How does a protein grip a surface made of helices, a strand and the loop between them? Exposed backbone needs hydrogen-bond partners, nonpolar side chains need cover, and charges need compensating, all at once. Our target, an antibiotic biosynthesis monooxygenase from Mucilaginibacter, poses this problem to a nanobody. Every structure and every shift in binding here is predicted, not measured.

The target sequence is: MSISVVASLECRRDAGNVLSAELRKLVIASQKEDGCINCQVYQSQDQPSHFFIEEEWADDAMLKKHRQTRHYKYFTHILPALLNHPADVKVHKRLN

The starting nanobody is: QVQLQESGGGTVQPGGSLKLSCSAAPEIFSRVKAMGWFRQAPGQEREFVAGIVFGYGKTYYADSVKGRFTISRDNAMNAVYLQMNSVKAEDTAVYYCAAGLDNLISKSERFYDYWGQGTQVTVSS

The predicted pose of the binder on its target:
Amino acid sequence: MSISVVASLECRRDAGNVLSAELRKLVIASQKEDGCINCQVYQSQDQPSHFFIEEEWADDAMLKKHRQTRHYKYFTHILPALLNHPADVKVHKRLN
Amino acid sequence: QVQLQESGGGTVQPGGSLKLSCSAAPEIFSRVKAMGWFRQAPGQEREFVAGIVFGYGKTYYADSVKGRFTISRDNAMNAVYLQMNSVKAEDTAVYYCAAGLDNLISKSERFYDYWGQGTQVTVSS
Repeated sequence: MSISVVASLECRRDAGNVLSAELRKLVIASQKEDGCINCQVYQSQDQPSHFFIEEEWADDAMLKKHRQTRHYKYFTHILPALLNHPADVKVHKRLN
Repeated sequence: QVQLQESGGGTVQPGGSLKLSCSAAPEIFSRVKAMGWFRQAPGQEREFVAGIVFGYGKTYYADSVKGRFTISRDNAMNAVYLQMNSVKAEDTAVYYCAAGLDNLISKSERFYDYWGQGTQVTVSS
């Protein structure tokens, strides 16, 4: 059963360009992982400090492996400097 | 095995103060990258209260407690504290300590790797 991850991030007013660039790097590296079914990132046009990430992983083991990669660890390492709010990261089962 | 242990819960008057502590075994404390507090009132879902990332020392708060609660870290005691000031009736809940292996604070409880068993805080007049 695949695992869907949905994350919302709200960065500092002056960090939008940096977060956008870092998210693009994360997506490119994540899409190369064997268990990655889908990875998309979005920036709100109305609220440019708001970003939305959609991921789908083949199973829980693949999601766990993703969290051990250098690109994931680098991203989560730099992320706190860019955020003024806690991340909202939720895991779902796909119903269709 | 000992995971996380909360202490400092109890009864406090509205407007008063209370300090919660969360300690971890040294082997857990050295591995985790972030710690935080959640709370659960009867009939409610567990909700995020506050968190701290260890690498940067950066803190995050739920809007409902911002300005009233302070999270801090004590490396010498392998502990994290939640200083609760100007408490309100709606702060009554069981408070849980959580810790994660990622350098990230999330509002989602499912994101965290270790949990305490909880400590009751009751705000009563």

Numbering runs sequentially along each chain, without an antibody scheme. Each mutant is built on the best design so far and compared with it.

If K107->P is made in the nanobody's CDR3 loop, binding is likely to be poorer. The lysine rests against the target's P86 and D88 and forms a backbone hydrogen bond with A87. Proline, which has no amide hydrogen, keeps only the D88 contact, and the missing bond may explain the cost.

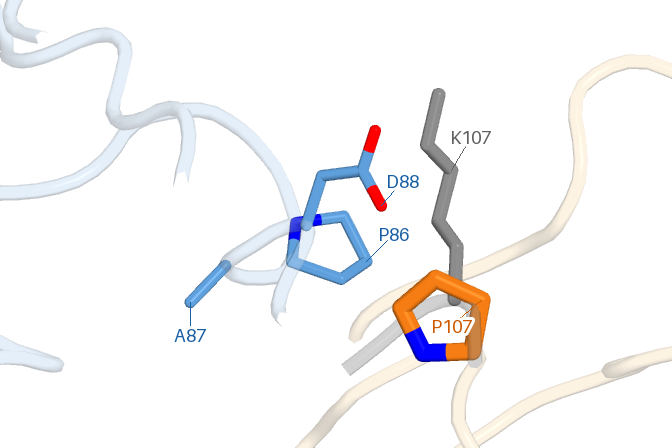
K107->P beside the target's P86, A87 and D88, with the old side chain gray, the new one orange and target residues blue. Here and below, any dashes link polar atoms that lie close in one sampled model; the text counts only contacts that most of the models share.

Relative to the best design so far, N103->G with L104->V in CDR3 makes the predicted interaction much weaker. The asparagine hydrogen-bonds to the backbone of target H77, and the leucine touches L79 and A87. The mutant cannot be placed reliably. Both side chains shrink, and either could be responsible.

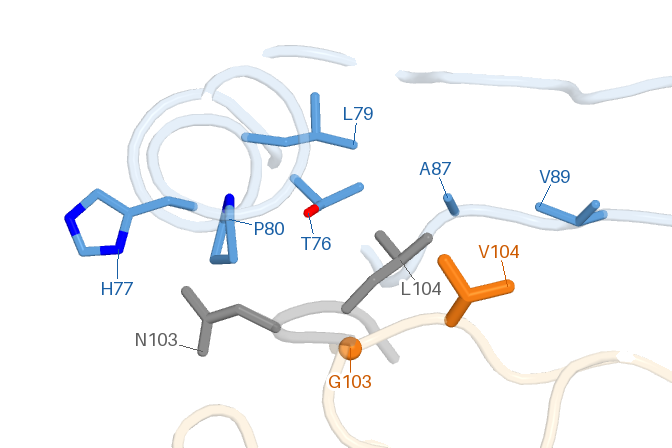
N103->G and L104->V near the target's H77, L79 and A87.

As long as Y60->V in CDR2 and S106->D in CDR3 are included, the binder is expected to fall far behind. The tyrosine bonds to the backbone of target P80 and covers L83 through P86, while the serine bonds to V89's backbone. No dependable complex emerges. Valine lacks tyrosine's reach and aspartate adds a charge, but their effects cannot be separated.

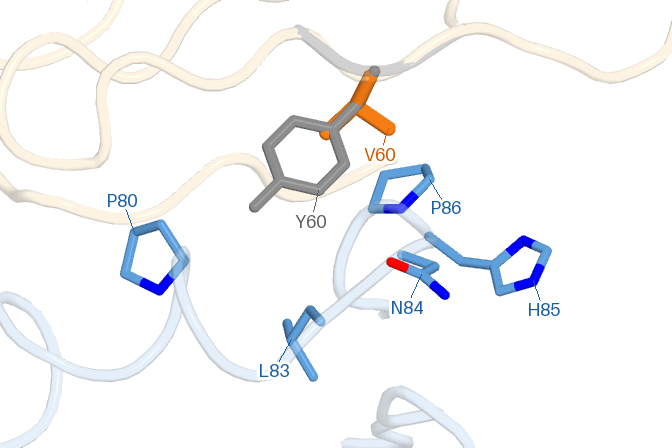
Y60->V overlaid on the earlier pose, with target P80 and L83 through P86.

Bottom line on S106->K with K107->V: much poorer predicted binding. These neighbors normally hydrogen-bond to the backbone of target V89 and A87. A long lysine and a branched valine might disturb that fit, though the binding geometry is too uncertain to tell.

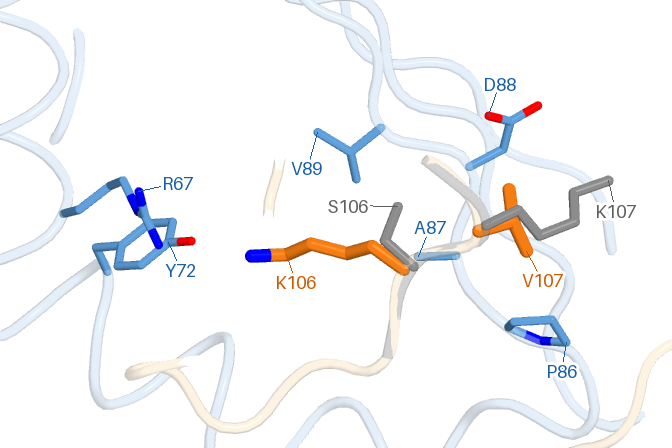
S106->K and K107->V overlaid on the earlier pose, with target P86 through V89.

What F111->Y in CDR3 does to predicted binding is weaken it. The ring still meets target V89 and now reaches R67, but the binder's D102 loses its hydrogen bond and contact with target Y72. The added hydroxyl may unsettle this polar cluster.

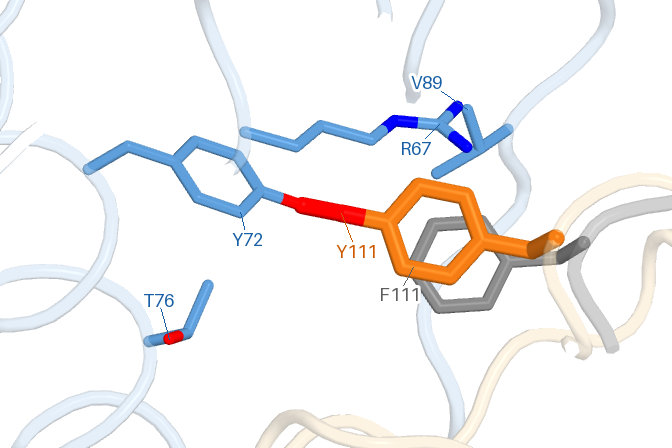
F111->Y among the target's R67, Y72 and V89.

If K58->L in CDR2 and L104->I are made, binding is likely to suffer. Lysine bonds to the backbone of target P80 and L83, which a leucine side chain cannot do, and L58 only grazes P86. At 104, isoleucine trades target L79 and A87 for T76. The binder's D102 also loses its bond to Y72, so several losses could contribute.

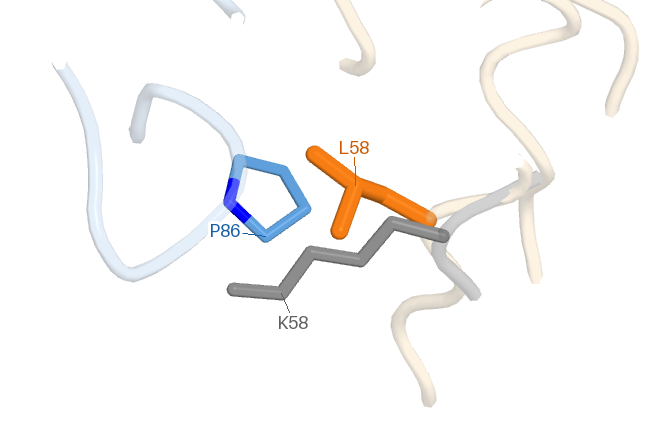
K58->L near target P86, with the old binder overlaid on the new pose.

Relative to the best design so far, Y56->L with K58->F in CDR2 makes the modelled interaction far weaker. The tyrosine lies against target P80 and bonds to H77's backbone. Neither replacement can supply the original side-chain hydrogen bonds, which may be why no convincing complex appears.

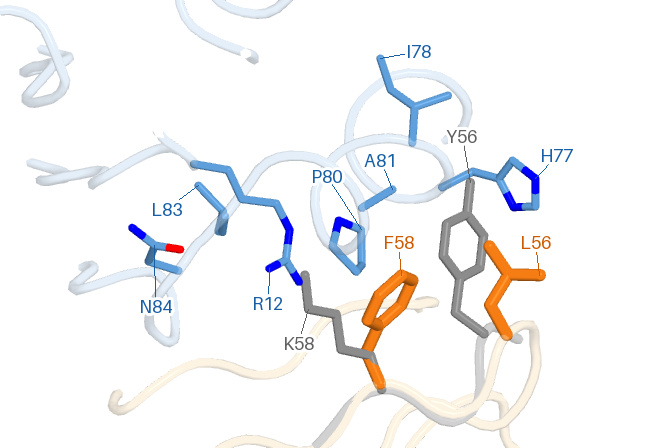
Y56->L and K58->F near the target's H77, P80 and L83.

As long as Y56->V and Y60->L are included, the binder is predicted to underperform badly. Both tyrosines give up the rings and hydroxyls that engage the target around P80. The mutant has no trustworthy placement, and we cannot say which loss matters.

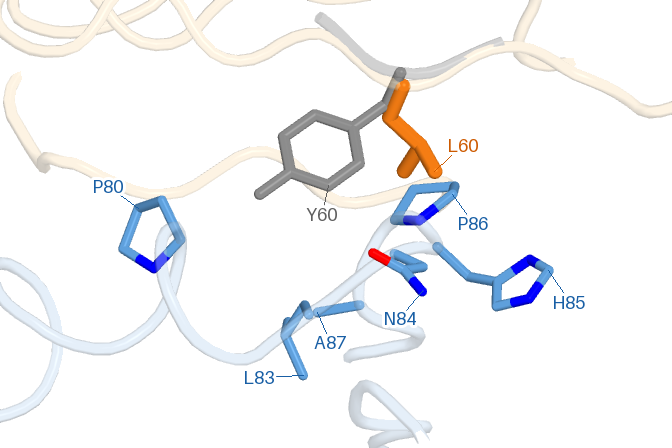
Y60->L overlaid on the earlier pose, with target P80 and L83 through A87.

Bottom line on L104->F: improved predicted binding. Phenylalanine keeps leucine's contacts with target L79 and A87 and adds T76 and V89, while the binder's N103 gains a bond to T76's backbone. The larger ring seems to fill the space between helix and strand more fully. This mutant becomes the best design so far.

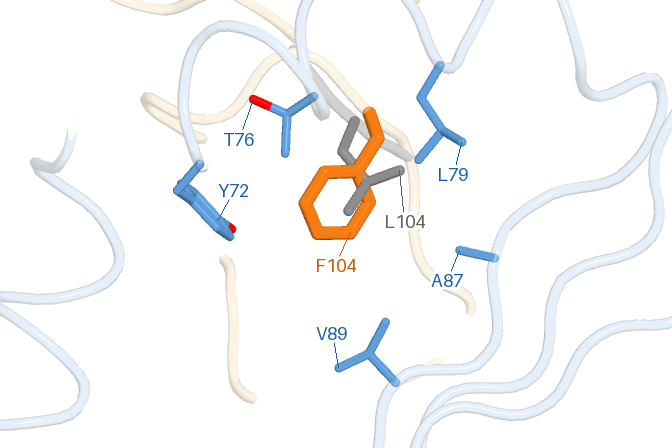
L104->F among the target's T76, L79, A87 and V89.

What K107->P does to predicted binding, with F104 in place, is leave it about as is. Proline gives up target P86, D88 and the A87 bond and meets K90 instead. The binder repositions, bringing its V53 onto target P86, and the new contacts may offset the old. We keep lysine.

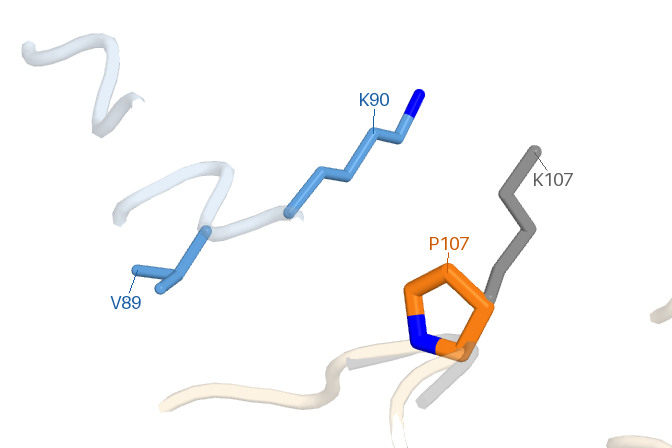
K107->P by target V89 and K90, with the old binder overlaid on the new pose.

If I105->F is made in CDR3, binding is likely to be better. Isoleucine's backbone pairs with target A87, and phenylalanine's pairs with both A87 and V89. The binder again resettles, its V53 moving from target P80 to P86. Since the bonds at 105 involve backbone, the ring may help indirectly, by shaping the loop. We carry this change forward.

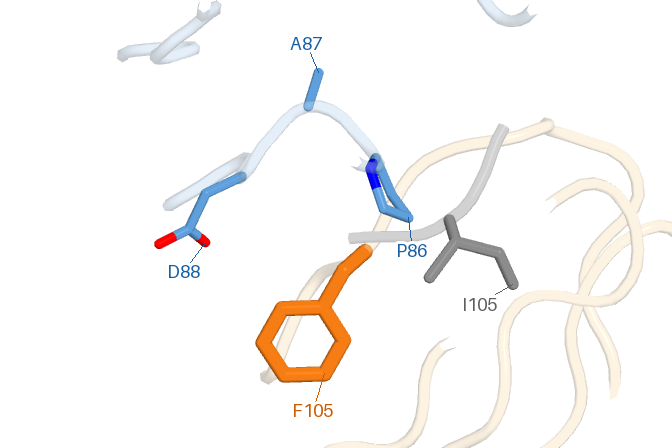
I105->F beside the target's P86, A87 and D88.

Relative to the best design so far, R110->E in CDR3 makes the predicted interaction weaker. By now the arginine forms a salt bridge with target D60 and touches I3 and V91. Glutamate keeps V91 and gains a backbone-mediated bond with R67, but it sets a negative charge beside D60, the probable penalty.

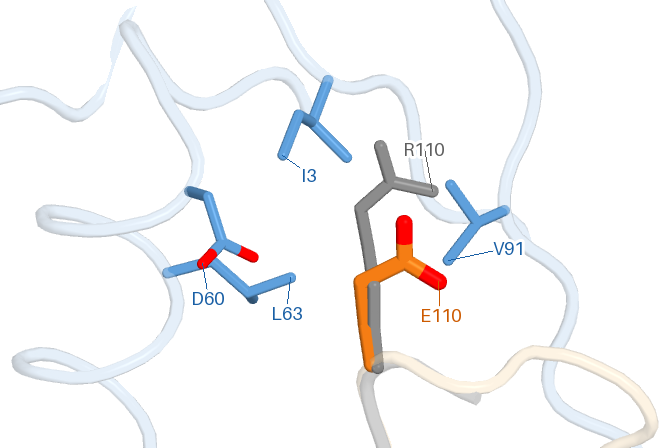
R110->E near the target's I3, D60 and V91.

As long as G55->S in CDR2 and K107->P are included, the binder is expected to outbind the best design so far. Serine brushes target P80, where glycine had no steady partner. Lysine now only skims V89, so proline, which meets K90, has no A87 bond to sacrifice. Neither change can claim the gain alone, and both stay.

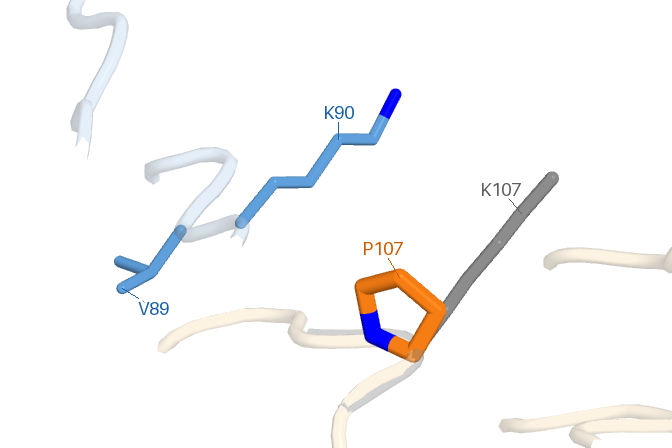
K107->P beside the target's V89 and K90.

Bottom line on R110->K: predicted binding essentially unaffected. Lysine preserves the salt bridge to target D60 and the I3 and V91 contacts, and adds L63. Together with the glutamate mutant, this suggests that positive charge is what counts here. We keep arginine.

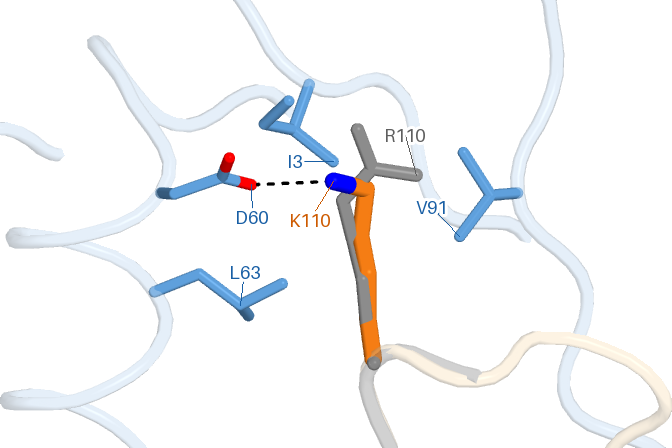
R110->K among the target's I3, D60, L63 and V91.

What Y56->G in CDR2 and S108->N in CDR3 do to predicted binding is strengthen it. Glycine abandons tyrosine's contacts with target P80 and N84 through P86, while asparagine touches V91 as serine did. The binder's N103 regains its bond to T76's backbone, but the contacts do not clearly explain the gain. Both changes are carried forward.

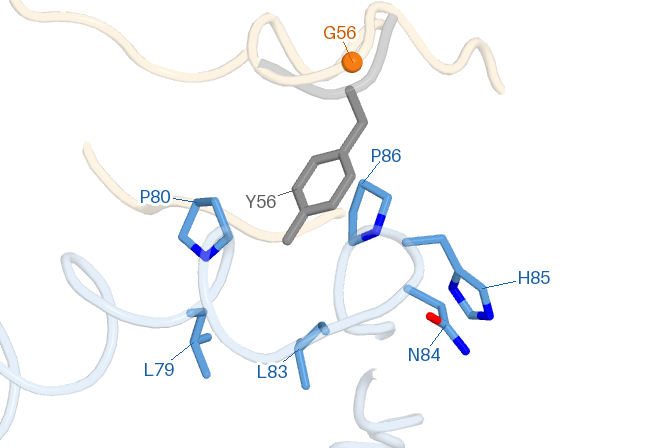
Y56->G near the target's P80, N84, H85 and P86.

If F105->R and D113->Y are made in CDR3, binding is likely to be far poorer. Position 105 pairs with the backbone of target A87 and V89, and the aspartate forms a salt bridge with R67. No reliable complex is found. Tyrosine cannot supply that charge and arginine may disturb the loop, so either could be at fault.

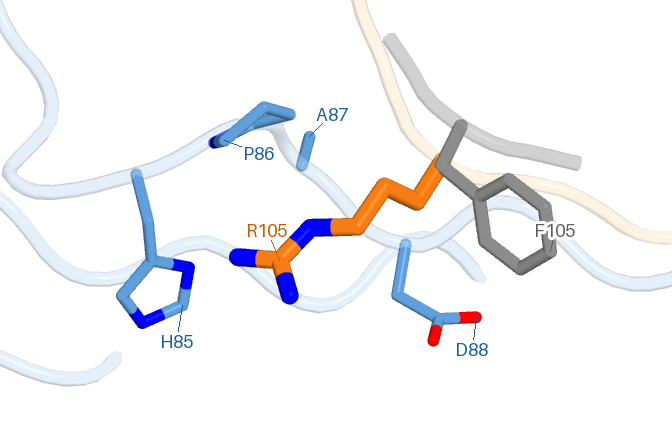
F105->R overlaid on the earlier pose, with target H85 through D88.

Relative to the best design so far, S55->Y with N108->V makes the predicted interaction much weaker. Tyrosine meets target P80 as serine did, and valine keeps V91 and adds K90. The binder's R110 loses some close contact with target D60, while its F111 gains contacts with L63 and R67. Little here accounts for so large a drop.

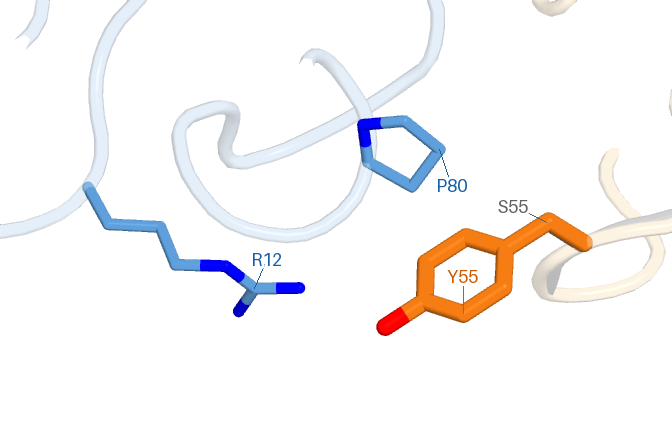
S55->Y near the target's R12 and P80.

The best design overall therefore carries G55->S, Y56->G, L104->F, I105->F, K107->P and S108->N, and is predicted, with a confidently modelled interface, to bind far better than the start.

Its sequence is: QVQLQESGGGTVQPGGSLKLSCSAAPEIFSRVKAMGWFRQAPGQEREFVAGIVFSGGKTYYADSVKGRFTISRDNAMNAVYLQMNSVKAEDTAVYYCAAGLDNFFSPNERFYDYWGQGTQVTVSS

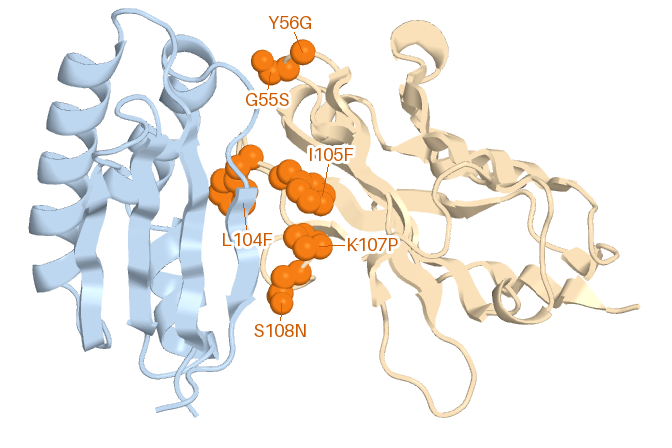
The final complex, with the target pale blue, the binder pale orange and side chains that differ from the start as orange spheres.

So what does this target want? The predictions favor a CDR3 that lies along target A87 through V91. Phenylalanine at binder position 104 spans target T76, A87 and V89, another at 105 accompanies backbone pairing with A87 and V89, and a small serine at 106 bonds to V89. At 111, phenylalanine covers target V5, V89 and V91, and it was preferred to tyrosine when tested.

Around that core, the predictions favor arginine or lysine at 110, facing target D60. The binder's D102 and D113 pair with target R67 and its N103 bonds to T76, though none of these was changed alone. CDR2 rests on target P80 and P86, with small residues at 55 and 56 favored as parts of paired changes.

The models argue against a negative charge at 110, against proline at 107 in the starting loop, and against paired changes that strip hydrogen-bonding groups from the starting CDR2. Yet the final design has proline at 107 and no tyrosine at 56, so judge each side chain in the pose the binder currently holds.